The target, a glutaredoxin family protein from Bacillales: MENKKITVYFSDYCGHCANLKAWLTKKGVPFKAINTENPEVTKELKKRGVTAVPFTIIEDELTGEKDEIIGFNQKKFENICF

The starting binder, an antibody Fv: VH: QVQLQESGPGLVKPSETLSLTCTVSGFDISFSHLHWVRQAPGKGLEWLGVIANLGETDYNTPFTSRLTISVDTSKNQFSLKLSSVTAADTAVYYCARGFAHYFEHWGQGTLVTVSS VL: EIVLTQSPDFQSVTPKEKVTITCRASQSVDIDLHWYQQKPDQSPKLLIKHASTLQSGIPSRFSGSGSGTDFTLTINSLEAEDAATYYCQQGEKSPLTFGQGTKLEIK

Co-folded model of the target and the binder:
Amino acid sequence: MENKKITVYFSDYCGHCANLKAWLTKKGVPFKAINTENPEVTKELKKRGVTAVPFTIIEDELTGEKDEIIGFNQKKFENICF
Amino acid sequence: QVQLQESGPGLVKPSETLSLTCTVSGFDISFSHLHWVRQAPGKGLEWLGVIANLGETDYNTPFTSRLTISVDTSKNQFSLKLSSVTAADTAVYYCARGFAHYFEHWGQGTLVTVSS
Amino acid sequence: EIVLTQSPDFQSVTPKEKVTITCRASQSVDIDLHWYQQKPDQSPKLLIKHASTLQSGIPSRFSGSGSGTDFTLTINSLEAEDAATYYCQQGEKSPLTFGQGTKLEIK
């Protein structure tokens, strides 16, 4: 559904992050990317218990419901986004 | 709840620039791919181009030298400029929100006539 | 560019009949084929996405099928409000393209 807001937390040293961003771009799916090399971002992720990238938050704009995905699993993204 | 609305002059002289604005509400423009599509009177739909949420643009081949799509996130607006217009550019112009290269949300459309 | 050819261009039909509209792509678009309905003086309305997925709020009498190059939109029991022009659209490859349209009128 196009009512999804997608935010991807990534690192420049992360191959799976690059693959996820490339896949979303190819599919025409809008997303924002947040670099975890910013210490304030890393602190925030640690508070959430998140220690791995890519980490993706998918928010339904209509309901506010959020799904969280650690790593790049194409099937998971297809099931939530499509 | 989601709304897109086109605005701009309905009459444009040949050789001048057609300029339209789409004002949006009910969704976050900074998470959206934003398209323009047109329809000449009695004709079919023609995709003009897109601006991605990160600013990259992609224009249909006939328009690459004449078309500019831009966005102003602070105003919840995106715009179309089509230079050097002729009578062939007379059409209803639609703005649309895209996702995965299809369009769920469309504006109501605005007719632009190119005439002396 | 990928050309989409719809058939027929025009059809006059009786209510409650089954209507089939086809869309043929000049090269494979996988399942990135979408269908729209446009009533006079209105903007297009998404009916079917990804060849066969019914958009929320669309009546179940509408269905879509196909993959690759050959696609079909079916209206299983036509209603008077279905009088409109129908367009297919591919999202597989830039530039995004539409079929020429199929106008459906009610007898």

The site brings together the target's N-terminal stretch (Met1 to Thr7), a segment running from a helix through a loop into a strand (Lys26 to Lys32), Glu61, and the C-terminal Cys81 and Phe82. Residues are numbered sequentially along each chain, not by an antibody scheme. All structures and binding outcomes here come from computation, and none has been measured.

## Heavy-chain S30D and N53Y, light-chain S56I

What happens when heavy-chain S30D and N53Y are combined with light-chain S56I? The mutant is predicted to bind far more weakly than the starting design.

In the starting complex, Ser30 in CDR-H1 hydrogen-bonds to target Lys32. Asn53 in CDR-H2 rests against target Pro30 and hydrogen-bonds to the backbone of target Phe31, while light-chain Ser56 only grazes target Met1. The mutant cannot be placed reliably on the target, so its contacts are unknown.

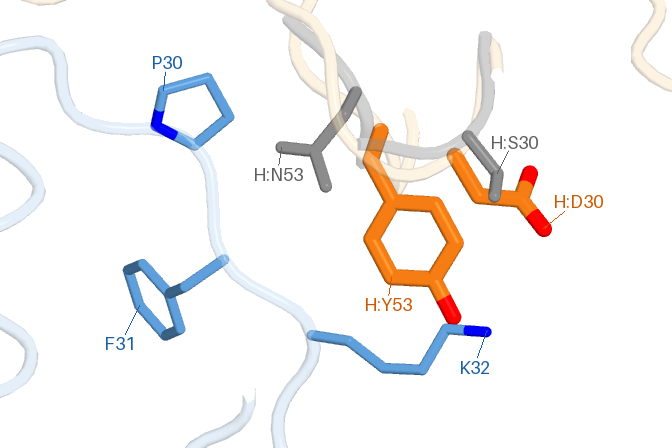
Heavy-chain N53Y and S30D near target Pro30, Phe31 and Lys32, with old side chains in gray, new ones in orange and target residues in blue. Throughout, dashed lines are the polar contacts of just the one model drawn; the text goes by what most predictions agree on, which may be fewer bonds.

## Heavy-chain N53Y

How does heavy-chain N53Y fare alone? It too is far inferior by the score, with no dependable binding geometry. Asparagine's compact amide suits a close approach to the backbone of target Phe31, and a tyrosine ring probably cannot fit there and keep the hydrogen bond.

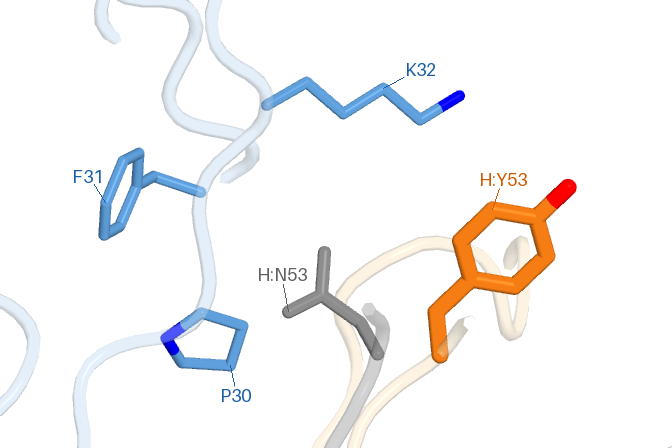
Heavy-chain N53Y, laid onto the earlier design's pose, beside target Pro30, Phe31 and Lys32.

## Heavy-chain F27Y

What does one added hydroxyl do, in heavy-chain F27Y? Predicted binding becomes far weaker. Phe27 in CDR-H1 only brushes target Glu61, and the mutant's placement is uncertain, so the contacts do not explain the drop. The ring may help shape its own loop.

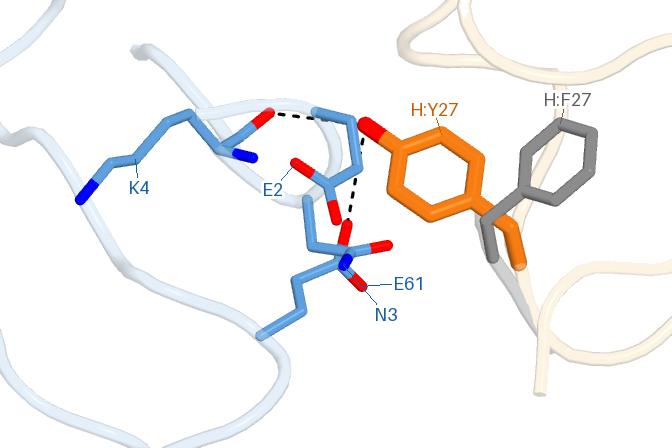
Heavy-chain F27Y with target Glu2, Asn3, Lys4 and Glu61.

## Heavy-chain S30E and F31M, light-chain H50M

What about heavy-chain S30E and F31M together with light-chain H50M? This mutant is far inferior by the score and yields no trustworthy complex.

The substitutions replace heavy-chain Ser30, the partner of target Lys32, and heavy-chain Phe31, which lies against target Lys5, Ile6 and Lys32. Light-chain His50 has only a glancing contact with target Phe82. Flexible methionine may cover the strands less well than a flat ring, but the three effects cannot be separated.

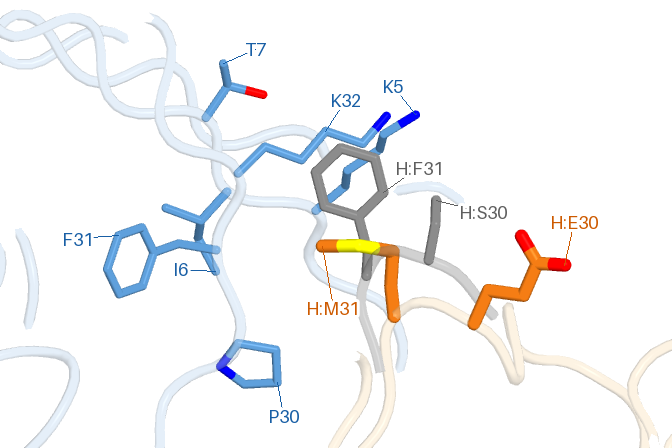
Heavy-chain F31M and S30E near target Lys5 to Thr7 and Pro30 to Lys32.

## Heavy-chain H33V

How does the design respond to heavy-chain H33V? It is predicted to bind far more weakly, so the starting design remains the current lead. His33 in CDR-H1 sits against target Gly28 and Pro30 and hydrogen-bonds to the Gly28 backbone. Valine is shorter and its side chain cannot make that bond, which may be why no reliable pose emerges.

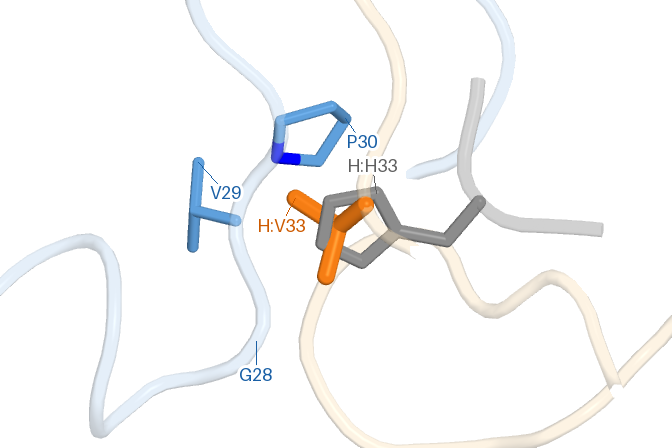
Heavy-chain H33V beside target Gly28, Val29 and Pro30.

## Heavy-chain Y102R

What does a positive charge in CDR-H3 do, through heavy-chain Y102R? The mutant is predicted to bind far more tightly and becomes the current lead.

The tyrosine just reaches target Glu2, and the arginine makes only light contact with target Cys81 and Phe82. Elsewhere, heavy-chain His105 settles against target Met1, while heavy-chain Phe31 loses contact with target Ile6. These small shifts hardly explain so large a gain. Arginine may suit the negative charge around Glu2 and the target's C-terminus.

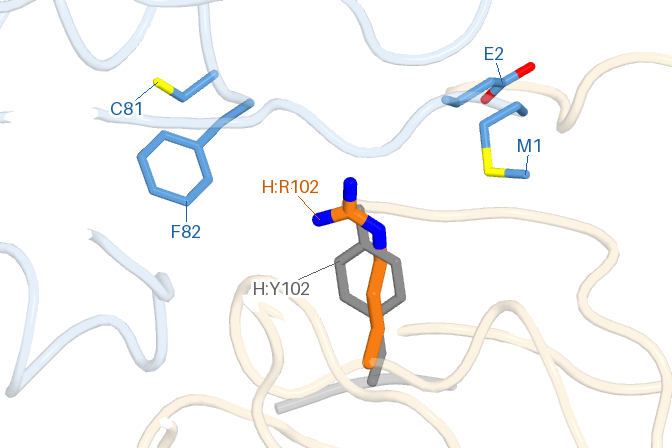
Heavy-chain Y102R with target Met1, Glu2, Cys81 and Phe82.

## Heavy-chain S32R

And an arginine in CDR-H1, with heavy-chain S32R? Predicted binding is about the same, and the substitution is not kept.

Where serine skims target Pro30, arginine forms a salt bridge with target Glu61 and a hydrogen bond to the backbone of target Lys4. However, heavy-chain Arg97 gives up its own bridge to Glu61 and bonds to target Glu2 and Asn3 instead, and heavy-chain His33 loses its bond to target Gly28. The gains and losses appear to cancel.

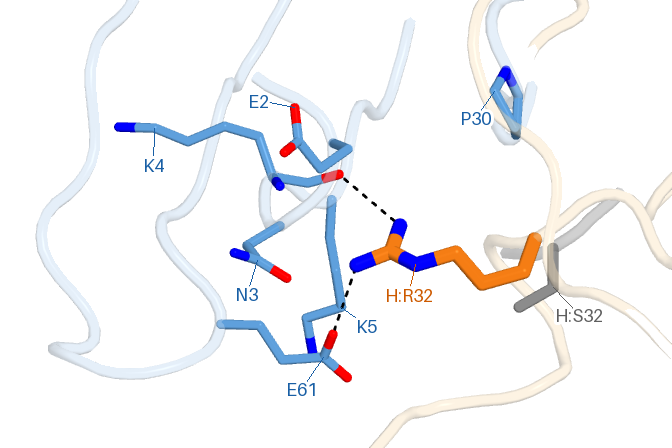
Heavy-chain S32R near target Glu2 to Lys5, Pro30 and Glu61.

## Heavy-chain E104A

What follows from removing a CDR-H3 charge with heavy-chain E104A? The mutant is superior by the score and takes over as the current lead.

Glu104 holds a negative charge close to the equally negative target Glu2, whereas alanine simply nestles against it. Heavy-chain Arg102 now forms a salt bridge with Glu2, and heavy-chain Phe99 touches it too, although heavy-chain His105 leaves target Met1. Relief of charge repulsion is the likely benefit.

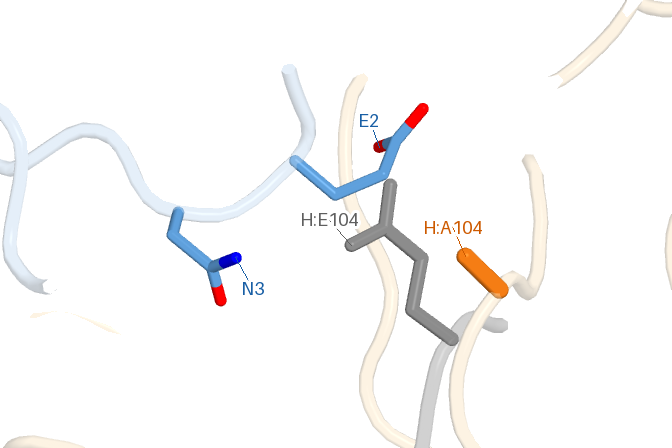
Heavy-chain E104A beside target Glu2 and Asn3.

## Heavy-chain F31W, light-chain I31S and Q55L

How does heavy-chain F31W perform alongside light-chain I31S and Q55L? The combination is predicted to bind more tightly, and all three substitutions are carried forward.

Tryptophan covers the same target residues as phenylalanine: Lys5, Ile6 and Lys32. Light-chain position 31 has no consistent target contact before or after, and position 55 loses a faint one with target Glu2. Among other shifts, heavy-chain Arg97 and Phe99 close up on target Asn3, while heavy-chain Asp28 loses its links to target Lys5 and Glu61. The larger ring may cover the lysines' hydrocarbon stems better, but no mutant tests it alone.

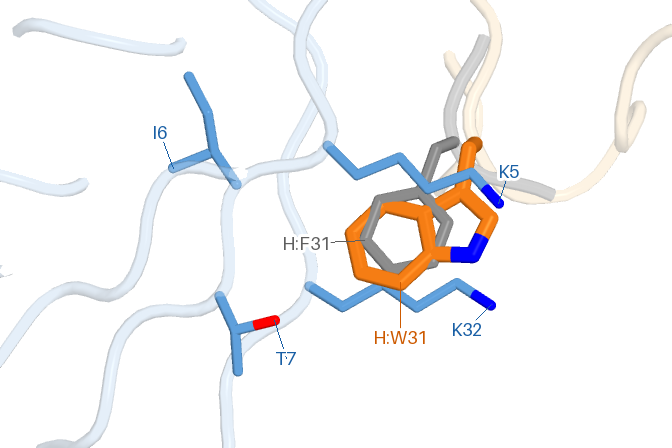
Heavy-chain F31W with target Lys5, Ile6, Thr7 and Lys32.

## Heavy-chain F99Q

What if a CDR-H3 ring becomes an amide, as in heavy-chain F99Q? The mutant is predicted to bind more weakly than the current lead. Phe99 lies among target Asn3, Lys4, Val29, Pro30 and Cys81, joining three parts of the site. Glutamine rests only against target Glu2, so the loss of that broad packing probably accounts for the decline.

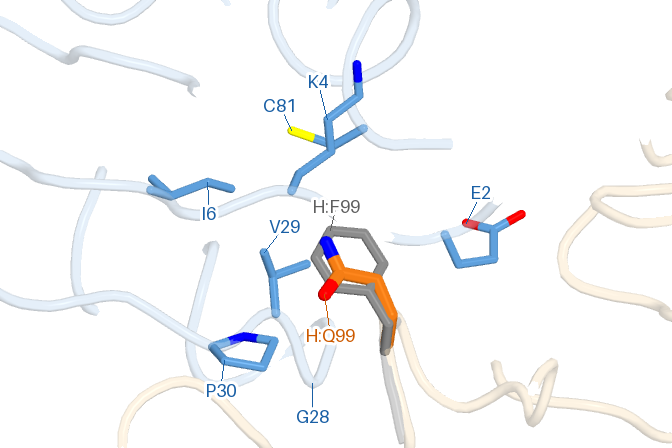
Heavy-chain F99Q among target residues including Glu2, Lys4, Val29, Pro30 and Cys81.

## Heavy-chain F99P

How does proline do at the same position, in heavy-chain F99P? By the score it is far inferior to the current lead. Proline touches target Met1, Glu2 and Pro30, keeping only the last of the ring's partners, and light-chain Glu92 loses its salt bridge with target Lys27. Besides filling less space, proline restricts the backbone and may distort CDR-H3.

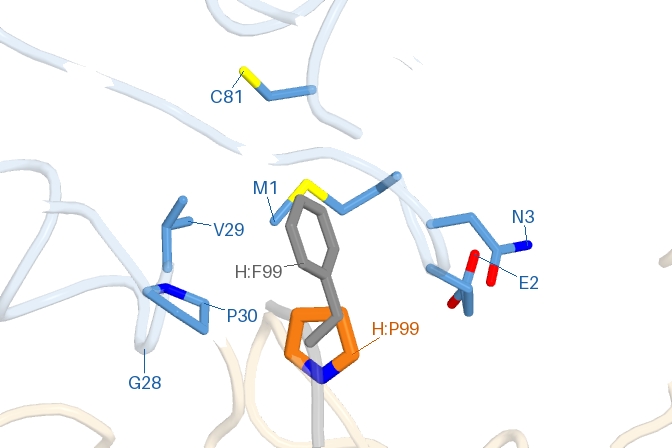
Heavy-chain F99P near target Met1 to Asn3, Gly28 to Pro30, and Cys81.

## Heavy-chain S30G, S32F and G98R

What comes of making heavy-chain S30G, S32F and G98R at once? Binding is predicted to be far weaker, and the complex is too uncertain to read. Glycine at 30 removes the hydroxyl that bonds to target Lys32. Heavy-chain Ser32 and Gly98 both lie at the edge of contact with target Pro30, so bulky replacements may crowd the interface. Any of the three could be responsible.

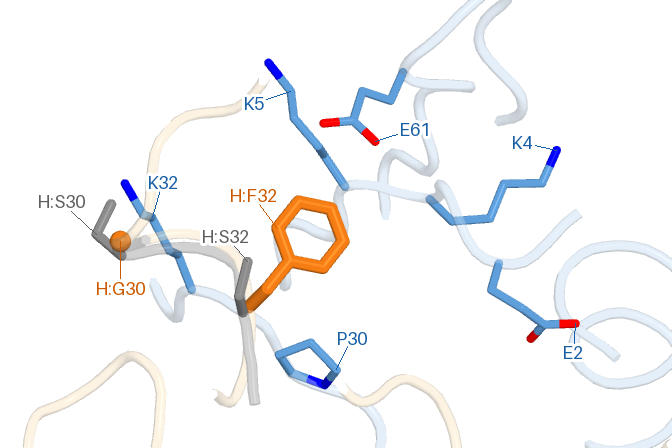
Heavy-chain S32F and S30G with target residues including Lys5, Pro30, Lys32 and Glu61.

## Heavy-chain G98P

What is the effect of heavy-chain G98P in CDR-H3? The mutant is far inferior by the score.

Glycine only grazes target Asn3 and Pro30, and proline gains a backbone hydrogen bond to Asn3. But heavy-chain His33 loses both its bond and its packing with target Gly28, and light-chain His50 comes away from target Phe82. A stiffer loop seems to disturb contacts beyond the substituted residue.

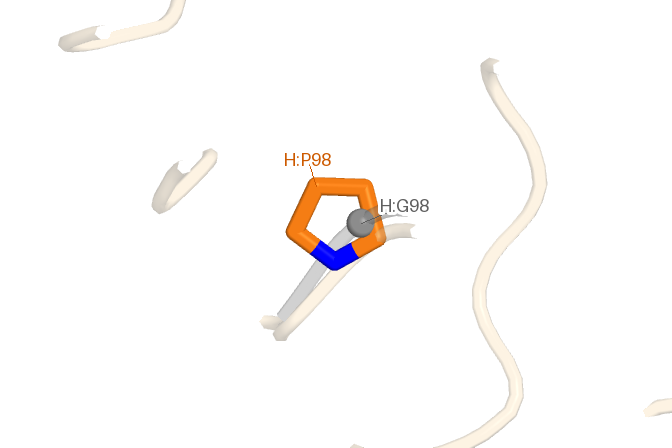
Heavy-chain G98P, with no target residue close enough to be drawn.

## Heavy-chain H101G

What happens when heavy-chain H101G removes a CDR-H3 side chain? The score is essentially unchanged, and the current lead keeps its histidine. His101 leans on target Lys27 and Gly28, which glycine scarcely reaches. That packing apparently contributes little.

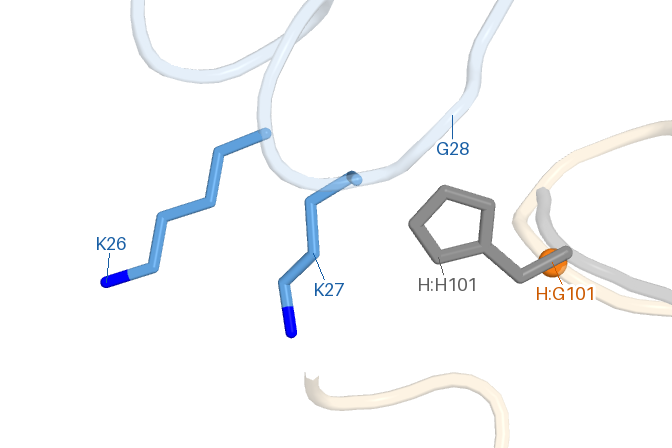
Heavy-chain H101G beside target Lys26, Lys27 and Gly28.

## Heavy-chain H101D and R102Y, light-chain H50F

Where do heavy-chain H101D and R102Y, with light-chain H50F, leave the design? It is predicted to bind more weakly, and none of them is kept.

Aspartate only brushes target Lys26, Lys27 and Gly28, and light-chain Glu92 loses its salt bridge to Lys27. Tyrosine gives up the arginine's salt bridge with target Glu2 and its hydrogen bond to the backbone of target Cys81. Light-chain Phe50 meets target Phe82 as histidine does. Given the earlier Y102R result, the reversal probably contributes, though it is not isolated here.

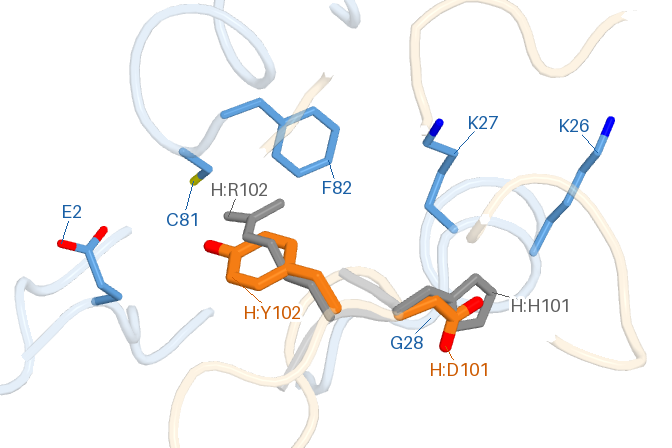
Heavy-chain H101D and R102Y with target Glu2, Lys26 to Gly28, Cys81 and Phe82.

## What this target wants

The best design overall carries heavy-chain F31W, Y102R and E104A and light-chain I31S and Q55L. It is predicted to bind far more tightly than the starting design, with a confidently modelled interface.

Its sequence: VH: QVQLQESGPGLVKPSETLSLTCTVSGFDISWSHLHWVRQAPGKGLEWLGVIANLGETDYNTPFTSRLTISVDTSKNQFSLKLSSVTAADTAVYYCARGFAHRFAHWGQGTLVTVSS VL: EIVLTQSPDFQSVTPKEKVTITCRASQSVDSDLHWYQQKPDQSPKLLIKHASTLLSGIPSRFSGSGSGTDFTLTINSLEAEDAATYYCQQGEKSPLTFGQGTKLEIK

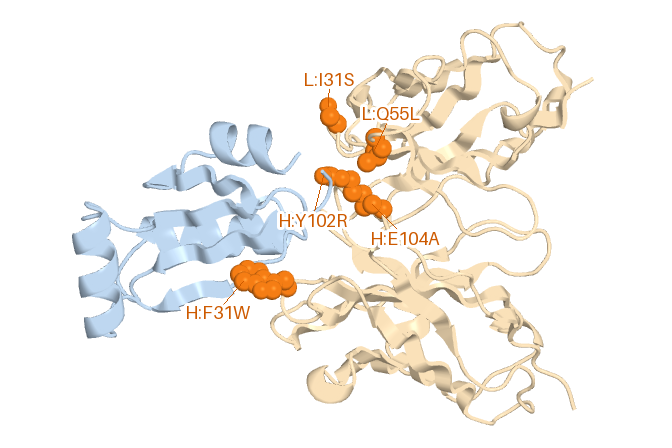
The final complex, with the target in pale blue, the binder in pale orange and side chains that differ from the start as orange spheres.

The predictions favor a binder that grips the target's Gly28 to Phe31 stretch through its backbone, using the polar side chains of heavy-chain His33 and Asn53 and the main chain of heavy-chain Ala100. They also favor aromatic rings on either side: heavy-chain Phe99 against target Val29, Pro30 and Cys81, and tryptophan or phenylalanine at heavy-chain 31 over target Lys5, Ile6 and Lys32.

Around target Glu2, the preference is for a positive side chain at heavy-chain 102 and a small neutral one at 104. In the final model, light-chain Lys49 also pairs with Glu2, while light-chain Asp32 and Glu92 pair with target Lys27, though no mutant tests these three directly.

On the heavy chain, the predictions argue against glutamate at 104, proline at 98 or 99, glutamine at 99, valine at 33 and tyrosine at 27 or 53. Positions 32 and 101 tolerate arginine and glycine respectively, without gain. Overall, they favor matching the charge of target Glu2 while preserving the backbone hydrogen bonds, the aromatic packing and the shape of CDR-H3.